# Reading the interface between a minibinder and FliJ

The target was FliJ from Thiomicrorhabdus, a helical protein of the flagellar export machinery. The binding site lay along two helical stretches, one near the N terminus and one much later in the chain.

Target sequence: MPNRLQRLHKLIELAEMELDKAGQTFHYMQNKLATEQGQVNSLLDYQADYAQQPISMGAIPAIQLQSRSAFSDKLNHAIIAQQQQVEESEKMVEMAQSAWQEKRANLKALQALYSRIENAENARINRQEQKLMDELSAQKFYQNQLKDR

The binder was a 72-residue miniprotein that faced this site with its first and fourth helices.

Starting binder sequence: GMSPDELDDARISMLEDLRAVRRRRSAGELGPDETRAEARAVLRRYPEVIRESDPEDYLFQVIRRVAAELLR

A model of the two together, with the target as the first chain:
């Protein structure tokens, strides 16, 4: 019985370390995704602001429109590339969350077994103590009858 | 069959053995084929756990998940 609880305690310690590591990975991936989403939003905001700017009449209008179109195409390609990076990171977050949930389930299973065995041992000890108290009470009663002559 | 206490002890031992194989794999001591062979050897040592465990037993579910990982 004590050997079993000691072995489970070690397994629980190892499972706690694995859960902590999986949690750190999940948290890292969530933060990375949040940063990448912010970068997409910043690019989209910049694109919207650039589209709202008036065309300058100080340059030849056809050259001005060609320059704006070329930059808009480059900006749009950057947005698409960053959106693809977000999609890849979303998949990594899902994988990390699944791994974290599995490690949590493993730890809870070991803790539940540990608690069940600990409770059974305490119940066994309590029954042995009660049996001893009953035996001592019976012995004392017999001894008192002998004194009464 | 095994008593409930004996089955608990066997499940704990089986999980310890499987985790040892996983540790050796992670440390680079075992290649993929060697890892699968070691995991199968653990399974063969504990036929009573496989045969007698309640499929819904939480520790047995942990054992199955670790074994599946190593046999991949």
């Amino acid at each position: 019985m004590p050997n079993r609880l000691q072995r489970l305690h070690k397994l629980i310690e190892l499972a706690e370390m694995e859960l902590d590591k999986a949690g750190q990975t999940f948290h890292y991936m969530q933060n990375k995704l949040a940063t990448e989403q912010g970068q997409v939003n910043s690019l989209l905001d910049y694109q919207a602001d650039y589209a709202q700017q008036p065309i300058s009449m100080g340059a030849i209008p056809a050259i001005q429109l060609q320059s704006r179109s070329a930059f808009s195409d480059k900006l749009n390609h950057a947005i698409i590339a960053q959106q693809q990076q977000v999609e890849e990171s979303e998949k990594m977050v899902e994988m990390a969350q699944s791994a974290w949930q599995e490690k949590r389930a493993n730890l809870k299973a070991l803790q539940a077994l540990y608690s069940r065995i600990e409770n059974a041992e305490n119940a066994r000890i309590n029954r042995q103590e009660q049996k001893l108290m009953d035996e001592l009470s019976a012995q004392k009663f017999y001894q008192n009858q002998l004194k009464d002559r | 069959g095994m008593s409930p206490d004996e089955l608990d002890d066997a499940r704990i031992s089986m999980l310890e053995d499987l985790r040892a194989v996983r540790r050796r794999r992670s440390a680079g001591e075992l290649g993929p084929d060697e890892t699968r062979a070691e995991a199968r050897a653990v399974l063969r040592r504990y036929p009573e756990v496989i045969r007698e465990s309640d499929p819904e037993d939480y520790l047995f579910q942990v054992i199955r998940r670790v074994a599946a990982e190593l046999l991949r």

All structures and binding effects described here were computed, and none was measured experimentally. Each candidate was compared with the parent sequence, meaning the best design up to that point.

## The start of helix 1 and the helix 4 contact with target Asn106

The first candidate, Asp9Ala, changed a helix 1 residue that formed a salt bridge with target Arg4. In this model, the mutation appeared to leave the binder far worse at binding. No reliable bound arrangement emerged. Alanine cannot pair with arginine, so the missing carboxylate was the likely cause.

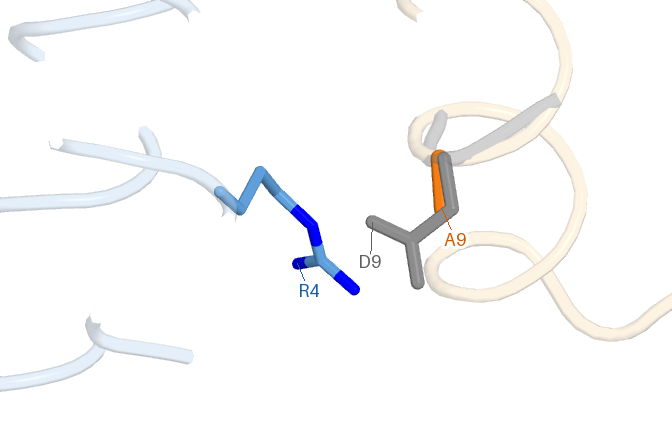
Asp9Ala overlaid on the parent pose, with the old side chain in gray, the new one in orange and target Arg4 in blue. In every panel, a dashed line is a polar contact in that particular model; a bond that most other predictions lack is treated as absent in the text.

Asp9Trp exchanged the same partner of target Arg4 for a large aromatic residue. With it applied, predicted binding was greatly reduced, and the binder's placement was again uncertain. Since a small and a large neutral residue fared alike, charge probably mattered more than size here.

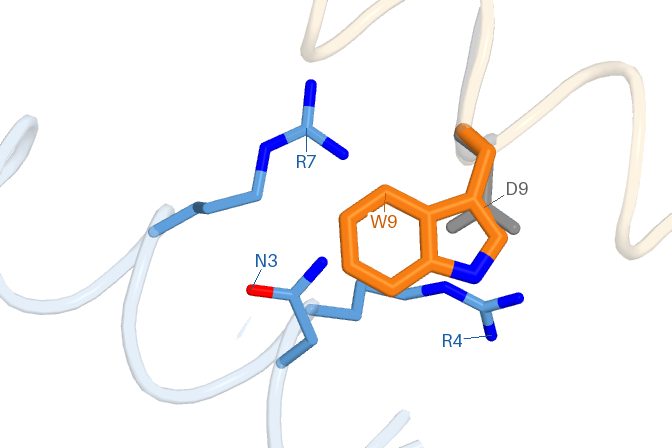
Asp9Trp overlaid on the parent pose, with target Asn3, Arg4 and Arg7.

On helix 4, Val62Gly removed a side chain that rested against target Asn106. With glycine installed, the design was expected to prove a far inferior binder. The complex could not be modelled with confidence. Glycine offers little packing surface and tends to loosen helices, and either effect could have contributed.

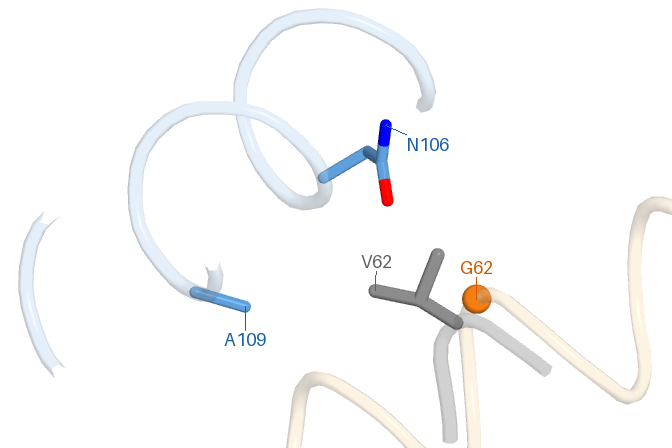
Val62Gly with target Asn106 and Ala109.

Back on helix 1, Asp8Leu replaced an aspartate that formed a salt bridge with target Arg116. In the model, this appeared to make the binder better at binding, and the candidate became the parent sequence. The leucine lay against target Arg4 and Leu113, while binder Asp5 lost its packing against Arg4. Nonpolar contact spanning both target stretches was plausibly worth more than the original charge pair.

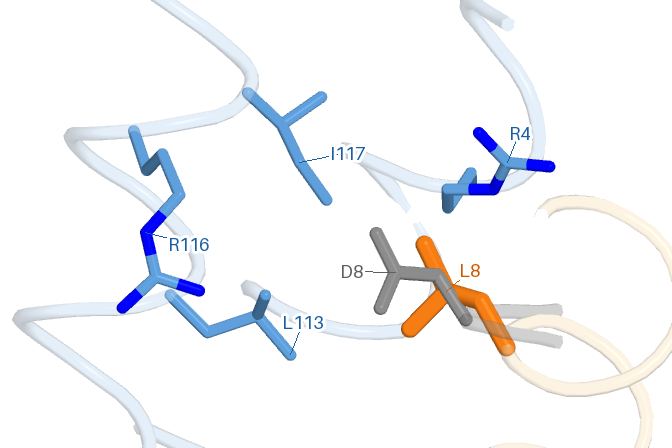
Asp8Leu with target Arg4, Leu113, Arg116 and Ile117.

Leu8Arg then put a positive charge in place of the leucine touching target Arg4 and Leu113. With this mutation applied, computed binding fell sharply. No convincing pose was found. An arginine here would probably be repelled by the target's nearby arginines and be a poor match for its Leu113.

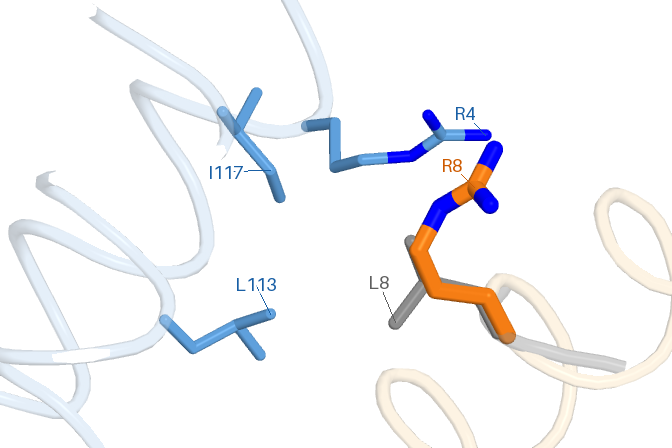
Leu8Arg overlaid on the parent pose, with target Arg4, Leu113 and Ile117.

## The charged residues of helix 4

Glu69Gln neutralized the binder's salt-bridge partner for target Lys103. With glutamine installed, the design was predicted to be an inferior binder. The new side chain only grazed the lysine. Because glutamine is nearly the same size as glutamate, the result pointed to the lost charge.

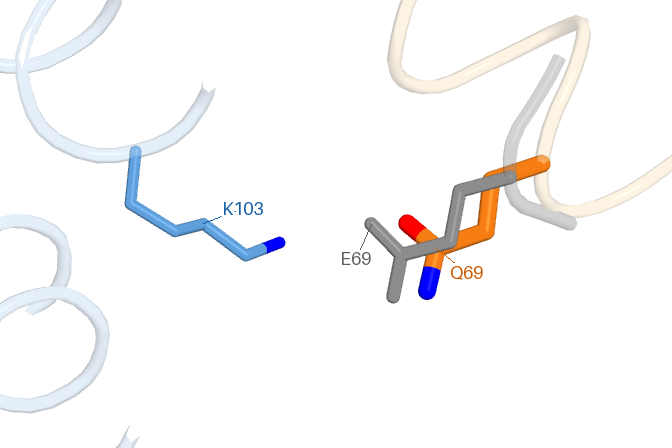
Glu69Gln with target Lys103.

Arg64Met altered a binder residue that had no consistent contact with the target. The modelled binder appeared worse at binding. Methionine made no lasting contact either, although binder Tyr58 gained one with target Ala112. These contacts did not explain the decline.

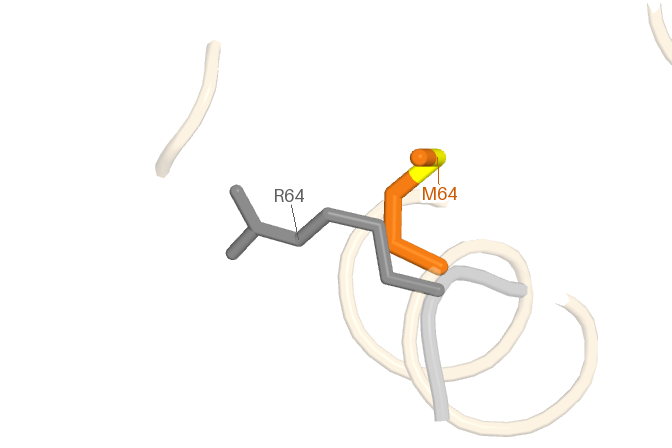
Arg64Met, with no target residue near enough to be drawn.

## Helix 1 opposite target Arg7 and Leu11

Glu16Trp replaced a binder residue with two roles, a salt bridge to target Arg7 and packing against target Leu11. With tryptophan in place, predicted binding was much reduced. The binder had no well-defined position on the target. The charge pair was necessarily gone, and the rigid ring may also have been hard to accommodate.

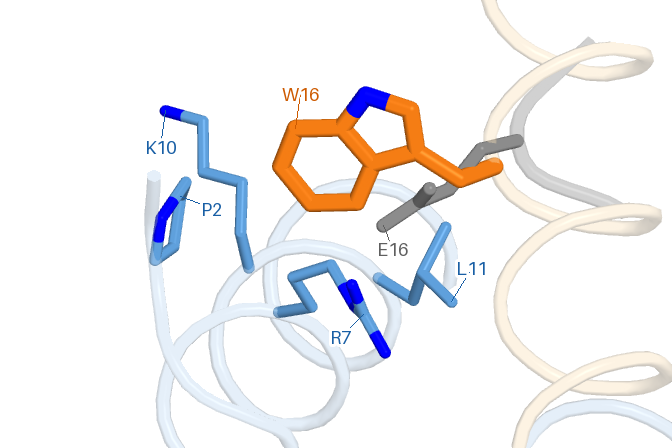
Glu16Trp with target Pro2, Arg7, Lys10 and Leu11.

Glu16Met set a flexible, neutral chain where the glutamate had met target Arg7 and Leu11. This design was expected to prove an inferior binder. Methionine touched both residues but could not form the salt bridge. Elsewhere, binder Arg19 gained a hydrogen bond to the backbone of target Leu14, binder Glu69 came close to the like-charged target Glu102, and binder Leu8 lost contact with target Leu113. Together, the two mutations at position 16 suggested that a flexible chain fitted better than a bulky ring, but that packing could not replace the charge.

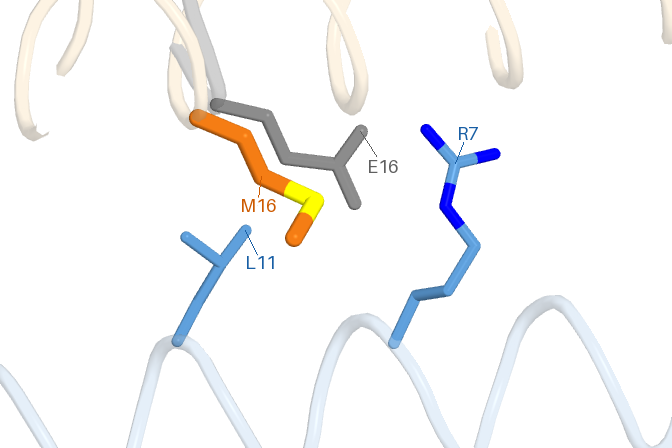
Glu16Met with target Arg7 and Leu11.

Ile12Lys changed a binder residue nestled among the target's Arg4, Arg7 and Leu8. In this model, it appeared to leave the binder far worse at binding. No trustworthy complex was obtained. The likely problem was that a positive charge had replaced a hydrophobic group between two arginines.

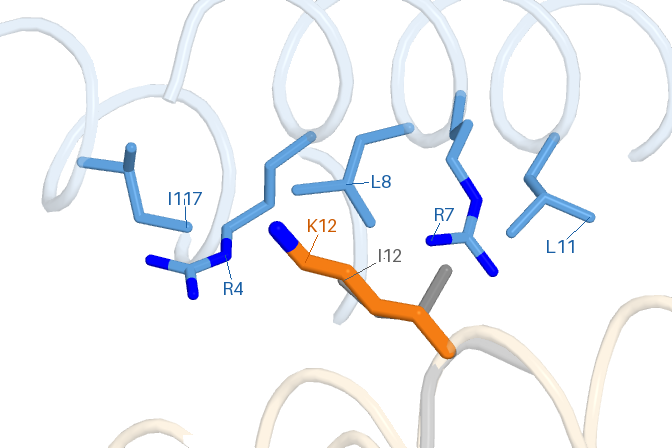
Ile12Lys overlaid on the parent pose, with target Arg4, Arg7, Leu8, Leu11 and Ile117.

## The periphery and the packing between helices

Farther along helix 1, Arg23Gln removed the charge from a residue that did not regularly touch the target. With it applied, predicted binding was enhanced, and Asp8Leu/Arg23Gln became the parent sequence. The glutamine also lacked a regular partner, so direct contacts offered no explanation. Less positive charge may have helped near a site rich in arginine, but Arg64Met had shown that this was no general rule.

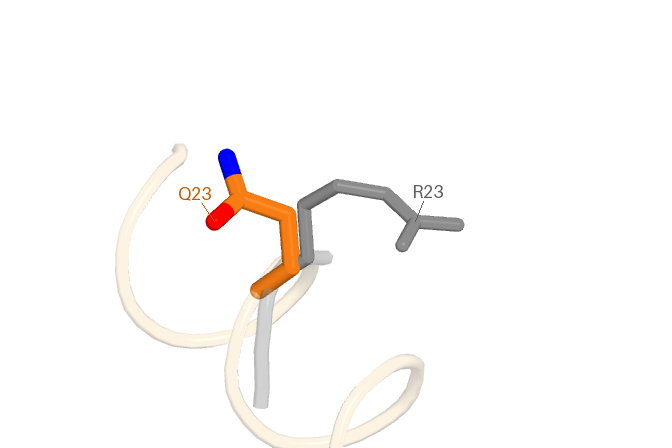
Arg23Gln, with no target residue close enough to appear.

Val62Ile added one carbon to the helix 4 side chain lying against target Asn106. With isoleucine installed, the design was predicted to be a poorer binder. It kept that contact and also reached target Leu110, so an extra contact did not guarantee a better fit. Taken with the glycine result, this suggested a space best matched to valine.

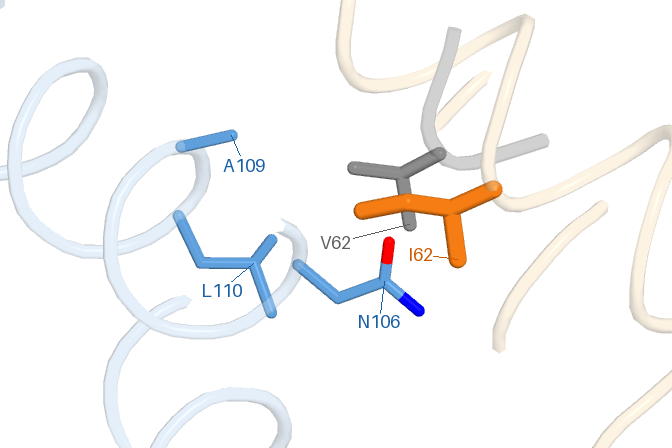
Val62Ile with target Asn106, Ala109 and Leu110.

Leu15Ile exchanged the helix 1 leucine touching target Leu11 for its isomer. In the model, the binder appeared far worse at binding. Isoleucine still touched Leu11, so the contacts did not account for so large an effect. Branching closer to the backbone may have altered the fit or made the helix less favorable.

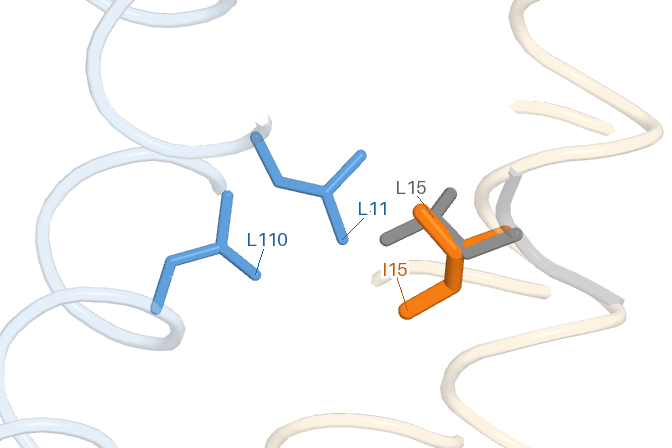
Leu15Ile with target Leu11 and Leu110.

## Polar contacts around target Lys103, Glu18 and Arg7

Glu69Arg reversed the charge of the helix 4 residue paired with target Lys103. With the reversal applied, predicted binding was roughly maintained, and the parent sequence kept its glutamate. The arginine formed a salt bridge with neighboring target Glu102 instead. Either charge could apparently find a partner here, an option that neutral glutamine had lacked.

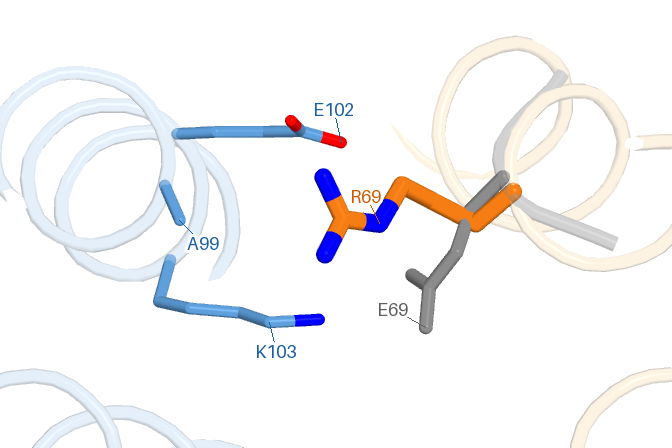
Glu69Arg with target Ala99, Glu102 and Lys103.

On helix 1, Arg22Asn replaced an arginine that formed a salt bridge with target Glu18 while lying near the positive target Lys103. With asparagine installed, the design was expected to prove a superior binder, and the mutation was carried into the parent sequence. Asparagine made a hydrogen bond to Glu18. It probably relieved repulsion from the lysine while preserving a polar link to the glutamate.

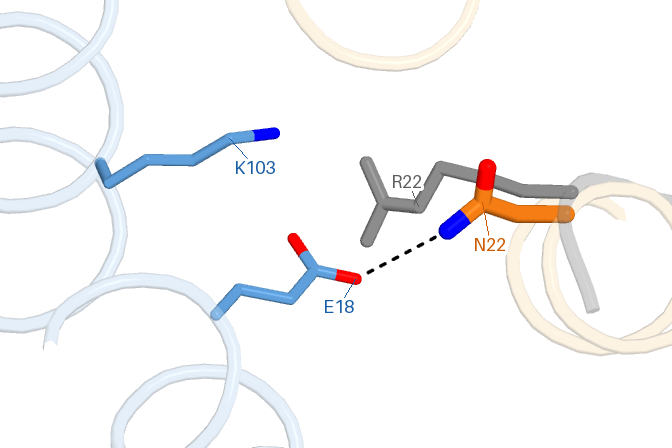
Arg22Asn with target Glu18 and Lys103.

Ser13Asp placed a negative charge where the binder's serine had made a hydrogen bond to target Arg7. In this model, it appeared to leave the binder no better or worse at binding, and serine was retained. The aspartate formed a salt bridge with Arg7. That arginine was already paired with binder Glu16, so a second acid may have had little to add.

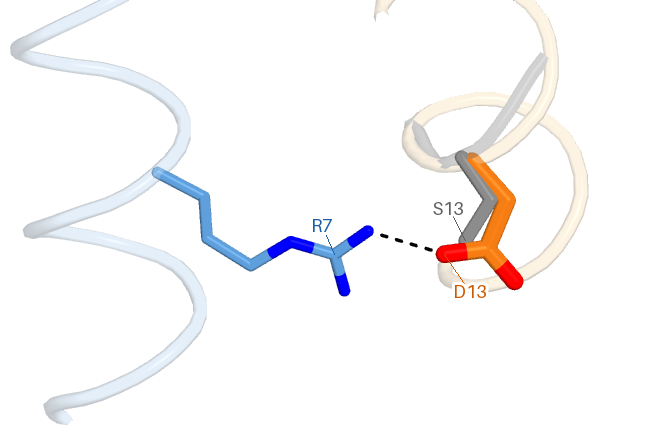
Ser13Asp with target Arg7.

## The interface as a whole

The best design overall was Asp8Leu/Arg22Asn/Arg23Gln. It was predicted to bind far better than the starting sequence, and its interface was modelled with confidence.

Final binder sequence: GMSPDELLDARISMLEDLRAVNQRRSAGELGPDETRAEARAVLRRYPEVIRESDPEDYLFQVIRRVAAELLR

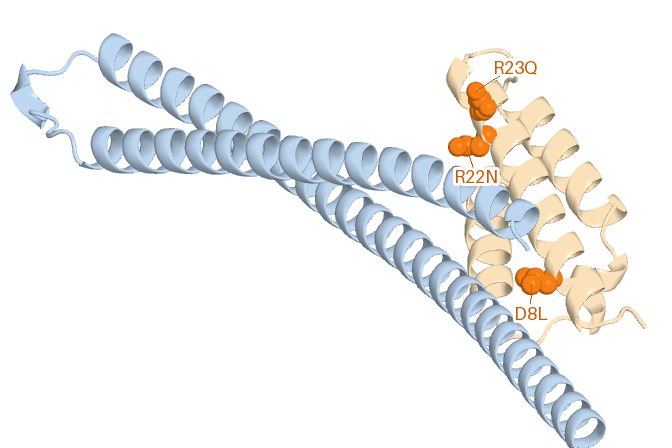
The final complex, with the target in pale blue, the binder in pale orange and the side chains that differ from the start as orange spheres.

On helix 1, the predictions favored hydrophobic residues flanked by acids. Binder Leu8, Ile12 and Leu15 together covered target Arg4, Arg7, Leu8, Leu11 and Leu113, while binder Asp9 and Glu16 paired with the two arginines. Position 13 accepted serine or aspartate, and neutral amides were preferred to arginine at positions 22 and 23. Binder Asp5 and Arg19 added salt bridges to target Arg4 and Glu18, respectively, but were never varied.

On helix 4, the predictions favored valine at position 62 against target Asn106, arginine over methionine at 64, and a charge of either sign at 69 to meet target Glu102 or Lys103. Binder Tyr58, Leu59 and Arg65 completed this face, though their preferences went untested.

The changes to avoid, by these predictions, were neutralizing binder positions 9, 16 or 69, placing a positive charge at 8 or 12, and reshaping the side chains at 15 or 62, where even a conservative swap to isoleucine was disfavored.